Interviewer: A binder for this site has to cover exposed aliphatic and aromatic side chains while accommodating the charged ones around them. The target is a bacterial addiction module antidote protein of the HigA family, and the binder is a nanobody, numbered sequentially along its chain.

Target sequence: MVTAHALAIDLRVPAPRINDIVRERRSITPDTALRLARYFGTTPQFWLNLQSSFDLRKAEREVGDKVAKEVRPMSRAA

Starting nanobody: EVQLVESGGGVVQPGGSLRLSCVASRIIPSMQLMAWYRQTPGNQRDWLATIFPKDVTIYADSVKGRFTVSRDNAKNTVYLQMNSLRPEDTALYYCRDYEYDYWGQGTLVTVSS

Predicted starting complex, target first:
């Protein structure tokens, strides 16, 4: 069994880092993505894509209505 | 459309056990990073556990030692084995796919004497 604390040690990151990431309290940086990718055998891009998706969803919740109201779609329909 | 469907909830006595299942549709290609949460009325969803690639699992302190997450990739299913249940474990339990941010509908667990 691997604890979050043990995982953080293996990744050489601060002890609370993993819990904060899975609870969405902390962003996955490129440095952390490289560490996660090496440890788990994924691409670093897998982890950065997760972060981009989180950021976009947060932005949609916080400013999505405002953007929809303020910015008109470009239309070039033939 | 991607669907996560939880099942296995029910009513159990304190000290009892339940196994929850989360079945993903074939539309979710990998299920590489999945989690279990629970929610009581009026509260935010509480994170319980995450299963990483290669079946590495981590747990919230409140459930460590009592709950176990496992995965069966052949069945596109993630499980939550809950042992030594307590009344405070009563909640609606959700599974989540982090990659696509999909959530199931929830399955209700009630622990009462």
């Amino acid at each position: 069994m691997v604890t979050a604390h043990a995982l953080a040690i293996d990744l050489r990151v601060p002890a609370p880092r993993i819990n904060d990431i899975v609870r969405e309290r902390r962003s996955i940086t490129p440095d952390t993505a490289l560490r996660l990718a090496r440890y788990f055998g994924t691409t670093p891009q897998f982890w950065l894509n997760l972060q981009s998706s989180f950021d976009l969803r947060k932005a949609e919740r916080e400013v999505g209505d405002k953007v929809a109201k303020e910015v008109r779609p470009m239309s070039r329909a033939a | 459309e991607v669907q996560l469907v939880e099942s296995g909830g029910g009513v159990v006595q304190p000290g009892g056990s339940l196994r929850l299942s989360c079945v993903a549709s074939r539309i979710i290609p990998s299920m590489q990073l999945m989690a279990w949460y629970r929610q009581t009325p009026g509260n935010q969803r509480d994170w319980l556990a995450t299963i990483f690639p290669k079946d590495v699992t981590i747990y919230a302190d409140s459930v460590k030692g009592r709950f176990t997450v496992s995965r069966d990739n052949a069945k596109n299913t993630v499980y939550l084995q809950m042992n030594s249940l307590r009344p405070e474990d009563t909640a609606l339990y959700y599974c989540r796919d982090y990659e696509y941010d999909y959530w199931g509908q929830g399955t209700l667990v009630t622990v009462s004497s």

What kind of evidence is there?

Designer: Every structure and outcome here is computed, and none has been checked by experiment. Each step makes one change to the reference, the best nanobody so far.

Interviewer: Start with Pro53 to Val in CDR2. The proline rests against the target's Phe40.

Designer: Predicted affinity is lower, and the model cannot place the binder reliably. Proline's ring may hold the loop in a shape that valine does not maintain. The starting design remains the reference.

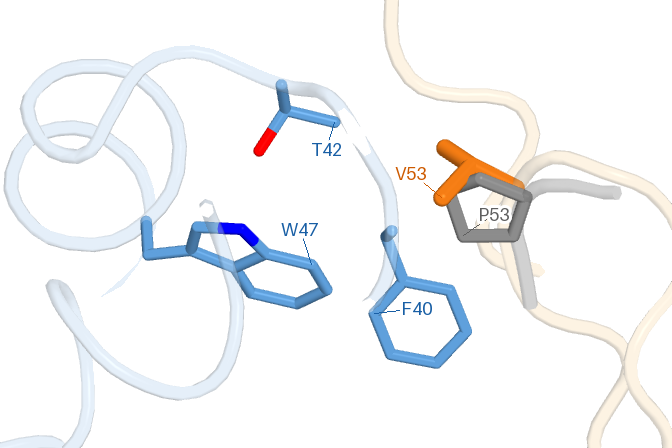
Pro53 to Val near target Phe40, Thr42 and Trp47, with the old side chain gray, the new one orange and target residues blue. The close-ups each come from a single predicted structure, whose polar contacts are dashed; a bond that most other predictions lack is treated as absent in the text.

Interviewer: What about Tyr102 to Pro in CDR3? That tyrosine has no lasting contact with the target.

Designer: Predicted affinity is higher, so this becomes the reference. The proline makes no lasting contact either. Elsewhere, binder Tyr37 gains a hydrogen bond to target Glu24, binder Thr57 forms a backbone hydrogen bond with target Val2, and binder Tyr98 trades target Phe54 for Glu24. The effect seems indirect, perhaps through a stiffer CDR3.

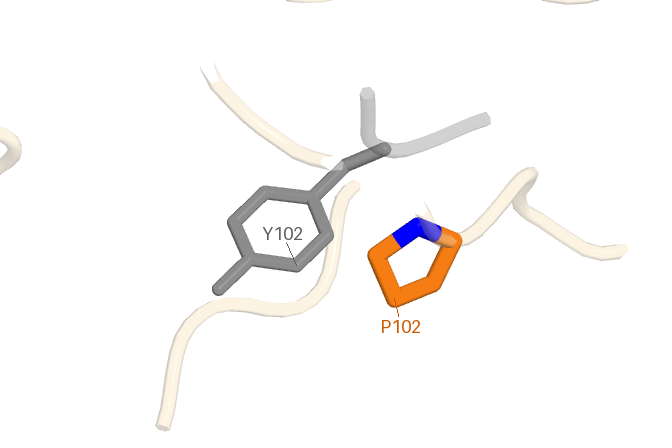
Tyr102 to Pro, with no target residue close enough to draw.

Interviewer: In CDR1, Ser30 just grazes the target's Phe46. How does Ser30 to Gly fare?

Designer: Predicted affinity is about the same. Glycine loses that faint contact, which apparently contributes little. The reference keeps serine.

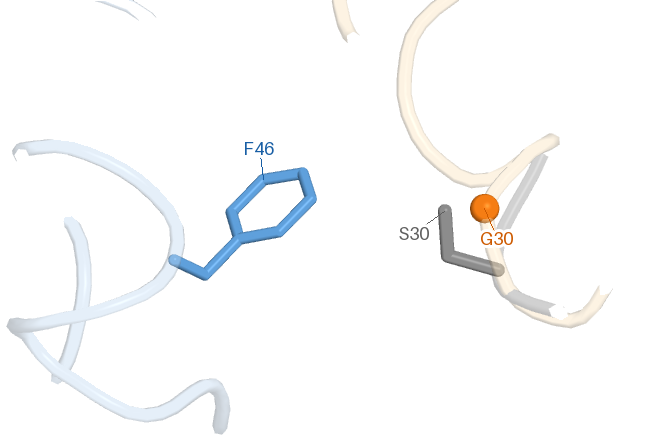
Ser30 to Gly beside target Phe46.

Interviewer: Pro53 now lies against target Phe40 and Thr42. What does Pro53 to Asp do?

Designer: It gives far lower predicted affinity, with no dependable binding pose. Like valine, aspartate gives up the ring's constraint, and it would probably also bring a poorly solvated charge up to an aromatic surface. Proline stays.

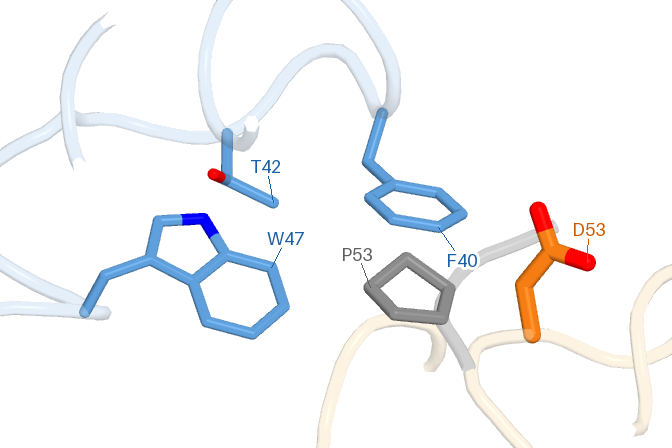
Pro53 to Asp, laid onto the earlier design's pose, with target Phe40, Thr42 and Trp47.

Interviewer: Its neighbor Phe52 sits among the target's Leu7, Val22, Phe40 and Trp47. And Phe52 to Tyr?

Designer: Predicted affinity is much lower, and no convincing pose emerges. Tyrosine adds only a hydroxyl, but this hydrophobic pocket likely offers it neither room nor a hydrogen-bond partner. The reference retains phenylalanine.

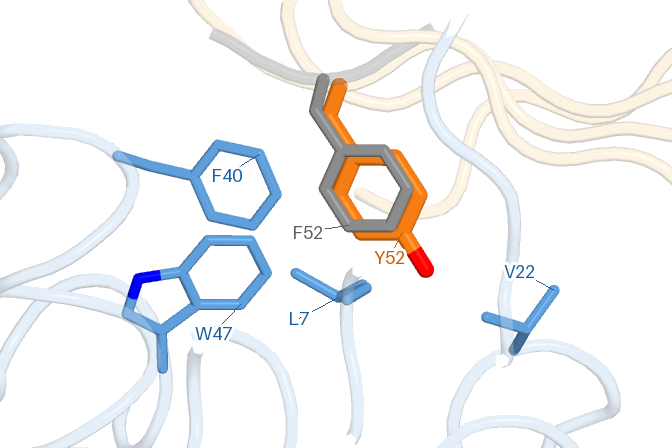
Phe52 to Tyr among target Leu7, Val22, Phe40 and Trp47.

Interviewer: Take Ile58 to Leu, also in CDR2. The isoleucine covers target Val2, Thr3 and Ala4.

Designer: There is no real difference in predicted affinity. Leucine keeps those contacts and reaches target Val22, while binder Thr50 and Phe52 lose touch with that valine. The two isomers seem to cover this patch comparably, and Ile58 stays.

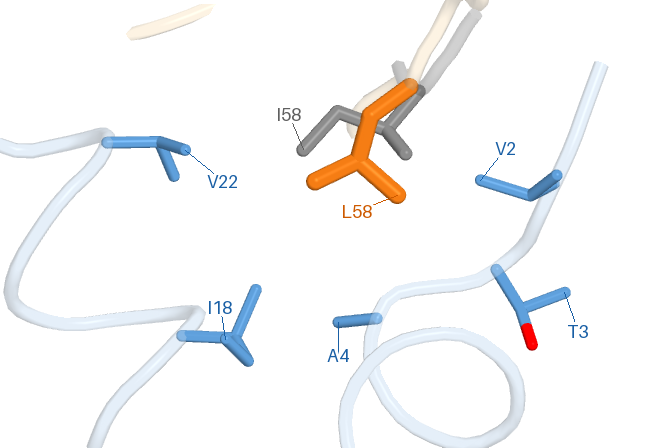
Ile58 to Leu with target Val2, Thr3, Ala4, Ile18 and Val22.

Interviewer: Leu33 in CDR1 leans on the target's Trp47. What happens with Leu33 to Phe?

Designer: This one has higher predicted affinity and is carried forward. The ring contacts target Phe46 and Leu50 as well as Trp47, so it probably fills a hydrophobic hollow more fully than leucine. Binder Glu99 also gains hydrogen bonds to target Ser53 and the Phe54 backbone, although binder Phe52 loses contact with target Trp47.

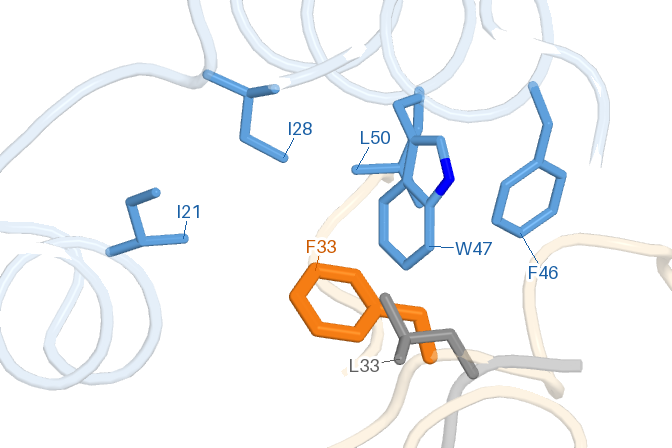
Leu33 to Phe with target Ile21, Ile28, Phe46, Trp47 and Leu50.

Interviewer: Arg96 in CDR3 forms a salt bridge with target Glu24. How about Arg96 to Ser?

Designer: Predicted affinity holds level. Serine only brushes Glu24, and binder Tyr37 loses its hydrogen bond there. Binder Tyr98, however, moves from target Val22 to Ile28, Leu50 and the Arg26 backbone. That may compensate, or the salt bridge may be worth little. Arginine remains in the reference.

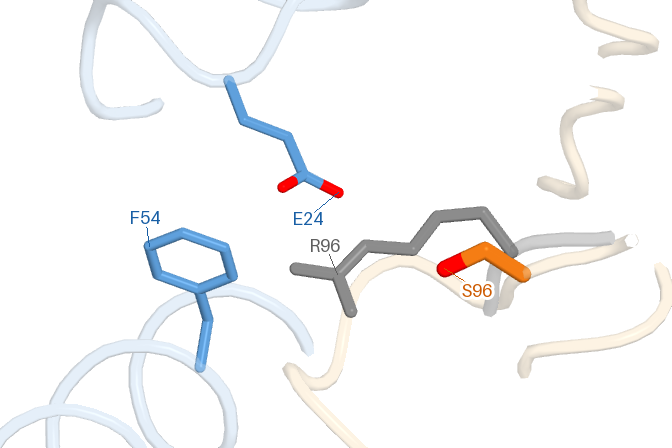
Arg96 to Ser near target Glu24 and Phe54.

Interviewer: The binder's Lys54, in CDR2, lies along target Phe40. What follows from Lys54 to Phe?

Designer: Lower predicted affinity, so lysine is kept. The new ring still meets Phe40, and binder Val56 and Ile58 gain contacts with target Val2 and Leu7, respectively. These contacts don't explain the decline. Possibly lysine suits a partly exposed position, since its carbon chain can touch the ring while its charge stays in water.

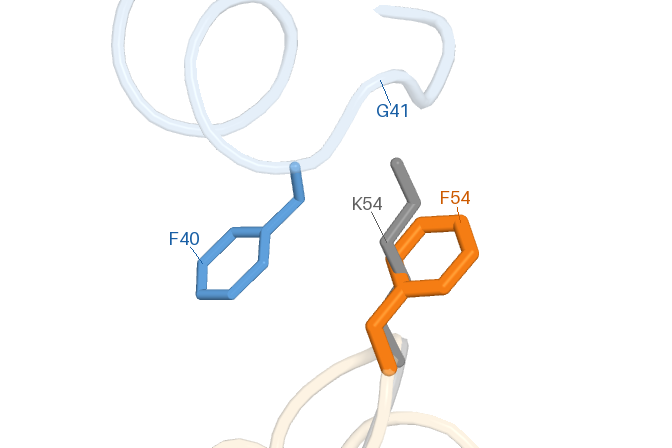
Lys54 to Phe beside target Phe40 and Gly41.

Interviewer: Binder Phe33 touches the target's Phe46, Trp47 and Leu50. What about Phe33 to Trp?

Designer: Predicted affinity comes out lower, although tryptophan keeps those partners and adds target Ile21 and Ile28. Its bulk may strain the fit, or its ring NH may be buried without a partner. The hollow seems to suit phenylalanine better than either the smaller leucine or the larger tryptophan, and Phe33 stays.

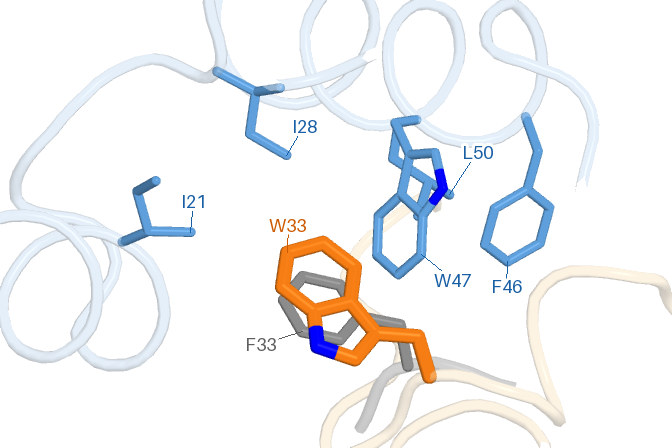
Phe33 to Trp with target Ile21, Ile28, Phe46, Trp47 and Leu50.

Interviewer: Asp101 in CDR3 lies against target Phe54, Arg57 and Lys58 and forms a salt bridge with Arg61. And Asp101 to Asn?

Designer: The predicted affinity is higher, making this the new reference. Asparagine gives up the salt bridge and hydrogen-bonds to target Arg57, while binder Tyr100 settles against target Phe54, Lys58 and Arg61. Backbone hydrogen bonds to target Val22 and Phe54 disappear. The new tyrosine contacts may outweigh those losses, and a neutral amide should cost less to desolvate than a carboxylate.

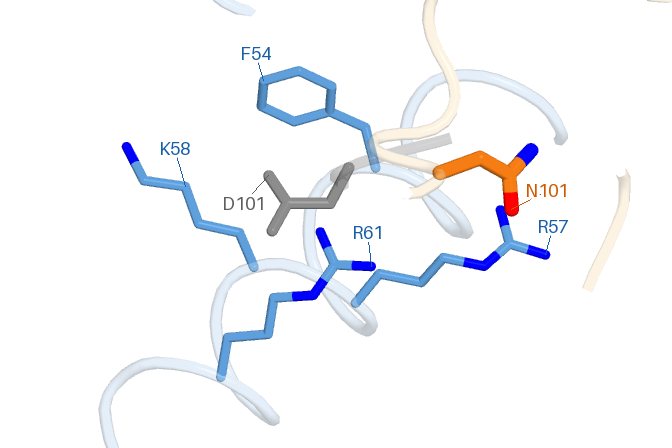
Asp101 to Asn near target Phe54, Arg57, Lys58 and Arg61.

Interviewer: Binder Ile58 now contacts target Val2, Thr3, Ala4 and Val22. What does Ile58 to Phe give?

Designer: For that variant, predicted affinity is lower. The ring extends to target Leu7 and Ile18 but leaves Val22, and binder Thr57 loses its backbone hydrogen bond with target Val2. Since leucine is tolerated, the extra bulk plausibly pushes the backbones apart. Isoleucine is retained.

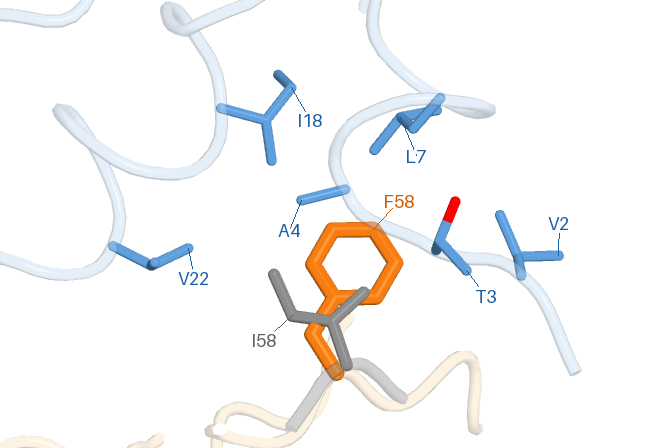
Ile58 to Phe with target Val2, Thr3, Ala4, Leu7, Ile18 and Val22.

Interviewer: Tyr100 in CDR3 spans target Phe54, Arg57, Lys58 and Arg61. How does Tyr100 to Thr compare?

Designer: Its predicted affinity is lower. Threonine only skims Phe54 and Arg57, and binder Asn101 loses its hold on Arg57. A short side chain probably cannot replace a ring that lies against both aromatic and long basic side chains. The reference is unchanged.

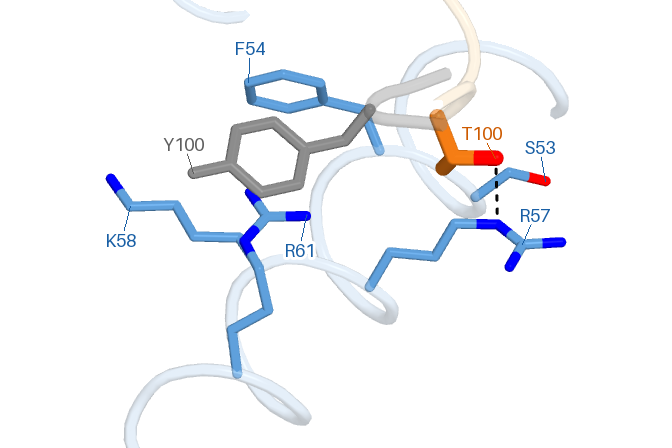
Tyr100 to Thr near target Ser53, Phe54, Arg57, Lys58 and Arg61.

Interviewer: And Tyr100 to Ile, replacing the same ring against that stretch of helix?

Designer: Predicted affinity is again lower. Isoleucine makes only glancing contact with target Arg57, although binder Tyr37 regains a hydrogen bond to the target's Val22 backbone. Hydrophobicity alone seems insufficient, and tyrosine's reach and flat face probably matter. Tyr100 stays.

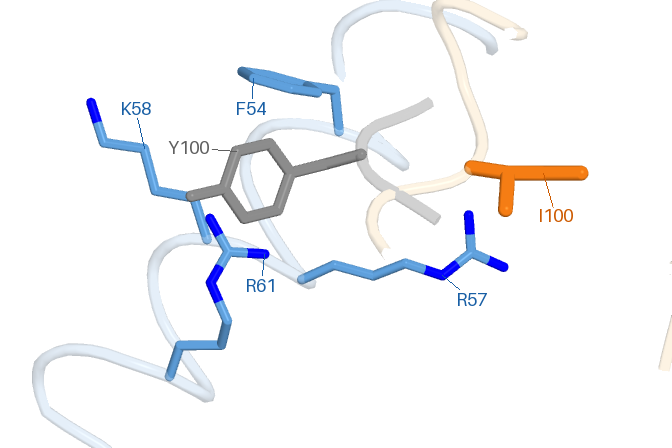
Tyr100 to Ile near target Phe54, Arg57, Lys58 and Arg61.

Interviewer: Thr50 in CDR2 touches target Val22. What about Thr50 to Ala?

Designer: With alanine, predicted affinity is lower. It still touches Val22, and binder Phe33 and framework Trp47 make new contacts with that valine. But binder Tyr100 loses target Phe54, Lys58 and Arg61. The smaller side chain may let the binder tilt toward Val22 at the expense of CDR3. Threonine is kept.

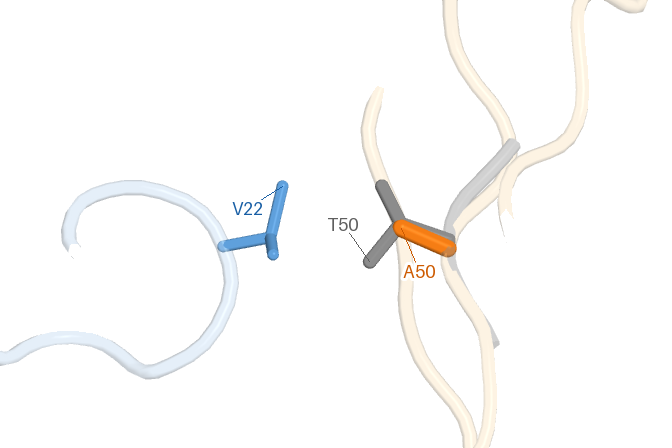
Thr50 to Ala beside target Val22.

Interviewer: Binder Asn101 rests against target Arg57 and hydrogen-bonds to it. What happens with Asn101 to Arg?

Designer: Predicted affinity is essentially unchanged. Arginine forms a salt bridge with target Glu24 and touches Phe54, while binder Tyr100 loses target Phe54, Lys58 and Arg61. The gains and losses seem to cancel, and the position apparently needs no negative charge. Asparagine stays.

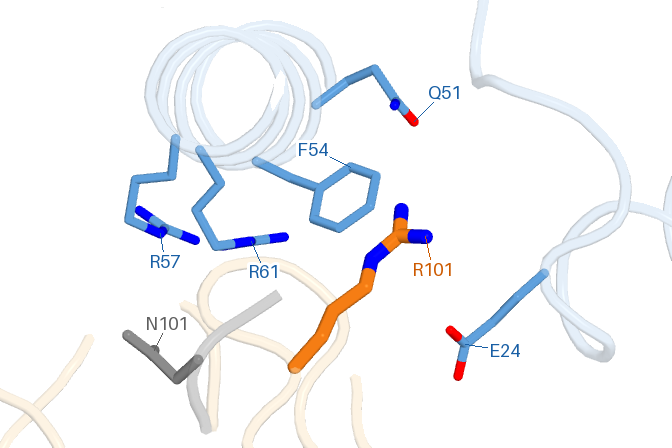
Asn101 to Arg with target Glu24, Gln51, Phe54, Arg57 and Arg61.

Interviewer: Which design is best overall?

Designer: The one combining Leu33 to Phe, Asp101 to Asn and Tyr102 to Pro. Its predicted affinity is far higher than the starting design's, and its interface is modelled with confidence.

Final nanobody: EVQLVESGGGVVQPGGSLRLSCVASRIIPSMQFMAWYRQTPGNQRDWLATIFPKDVTIYADSVKGRFTVSRDNAKNTVYLQMNSLRPEDTALYYCRDYEYNPWGQGTLVTVSS

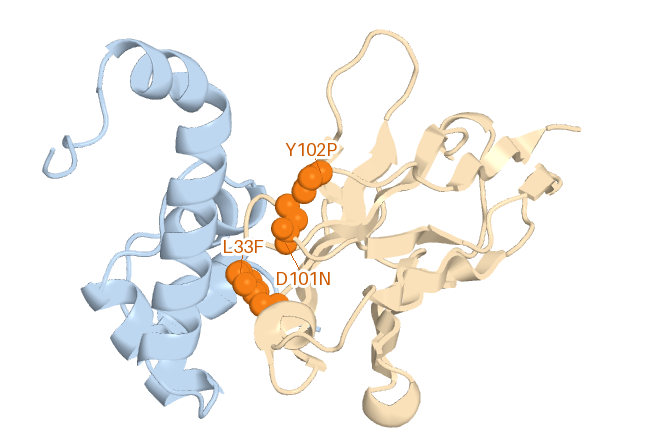
The whole final complex, with the target pale blue, the binder pale orange and side chains that differ from the start as orange spheres.

Interviewer: So what does this target want from a binder?

Designer: The predictions favor a closely fitted hydrophobic center. That means phenylalanine at binder position 52 against target Leu7, Val22 and Phe40, proline at 53, and phenylalanine at 33 against target Phe46, Trp47 and Leu50. Around these, they favor threonine at 50, lysine at 54, and isoleucine or leucine at 58, beside the backbone pairing with target Val2.

In CDR3, they favor tyrosine at 100 along the target's basic helix, asparagine or arginine over aspartate at 101, and proline at 102. Serine serves about as well as arginine at 96.

They count against a hydroxyl at 52, valine or especially aspartate at 53, tryptophan at 33, and phenylalanine at 54 or 58. They also discourage shrinking position 50 or replacing the ring at 100 with a branched side chain. In these models, extra contacts and salt bridges do not by themselves make a better fit.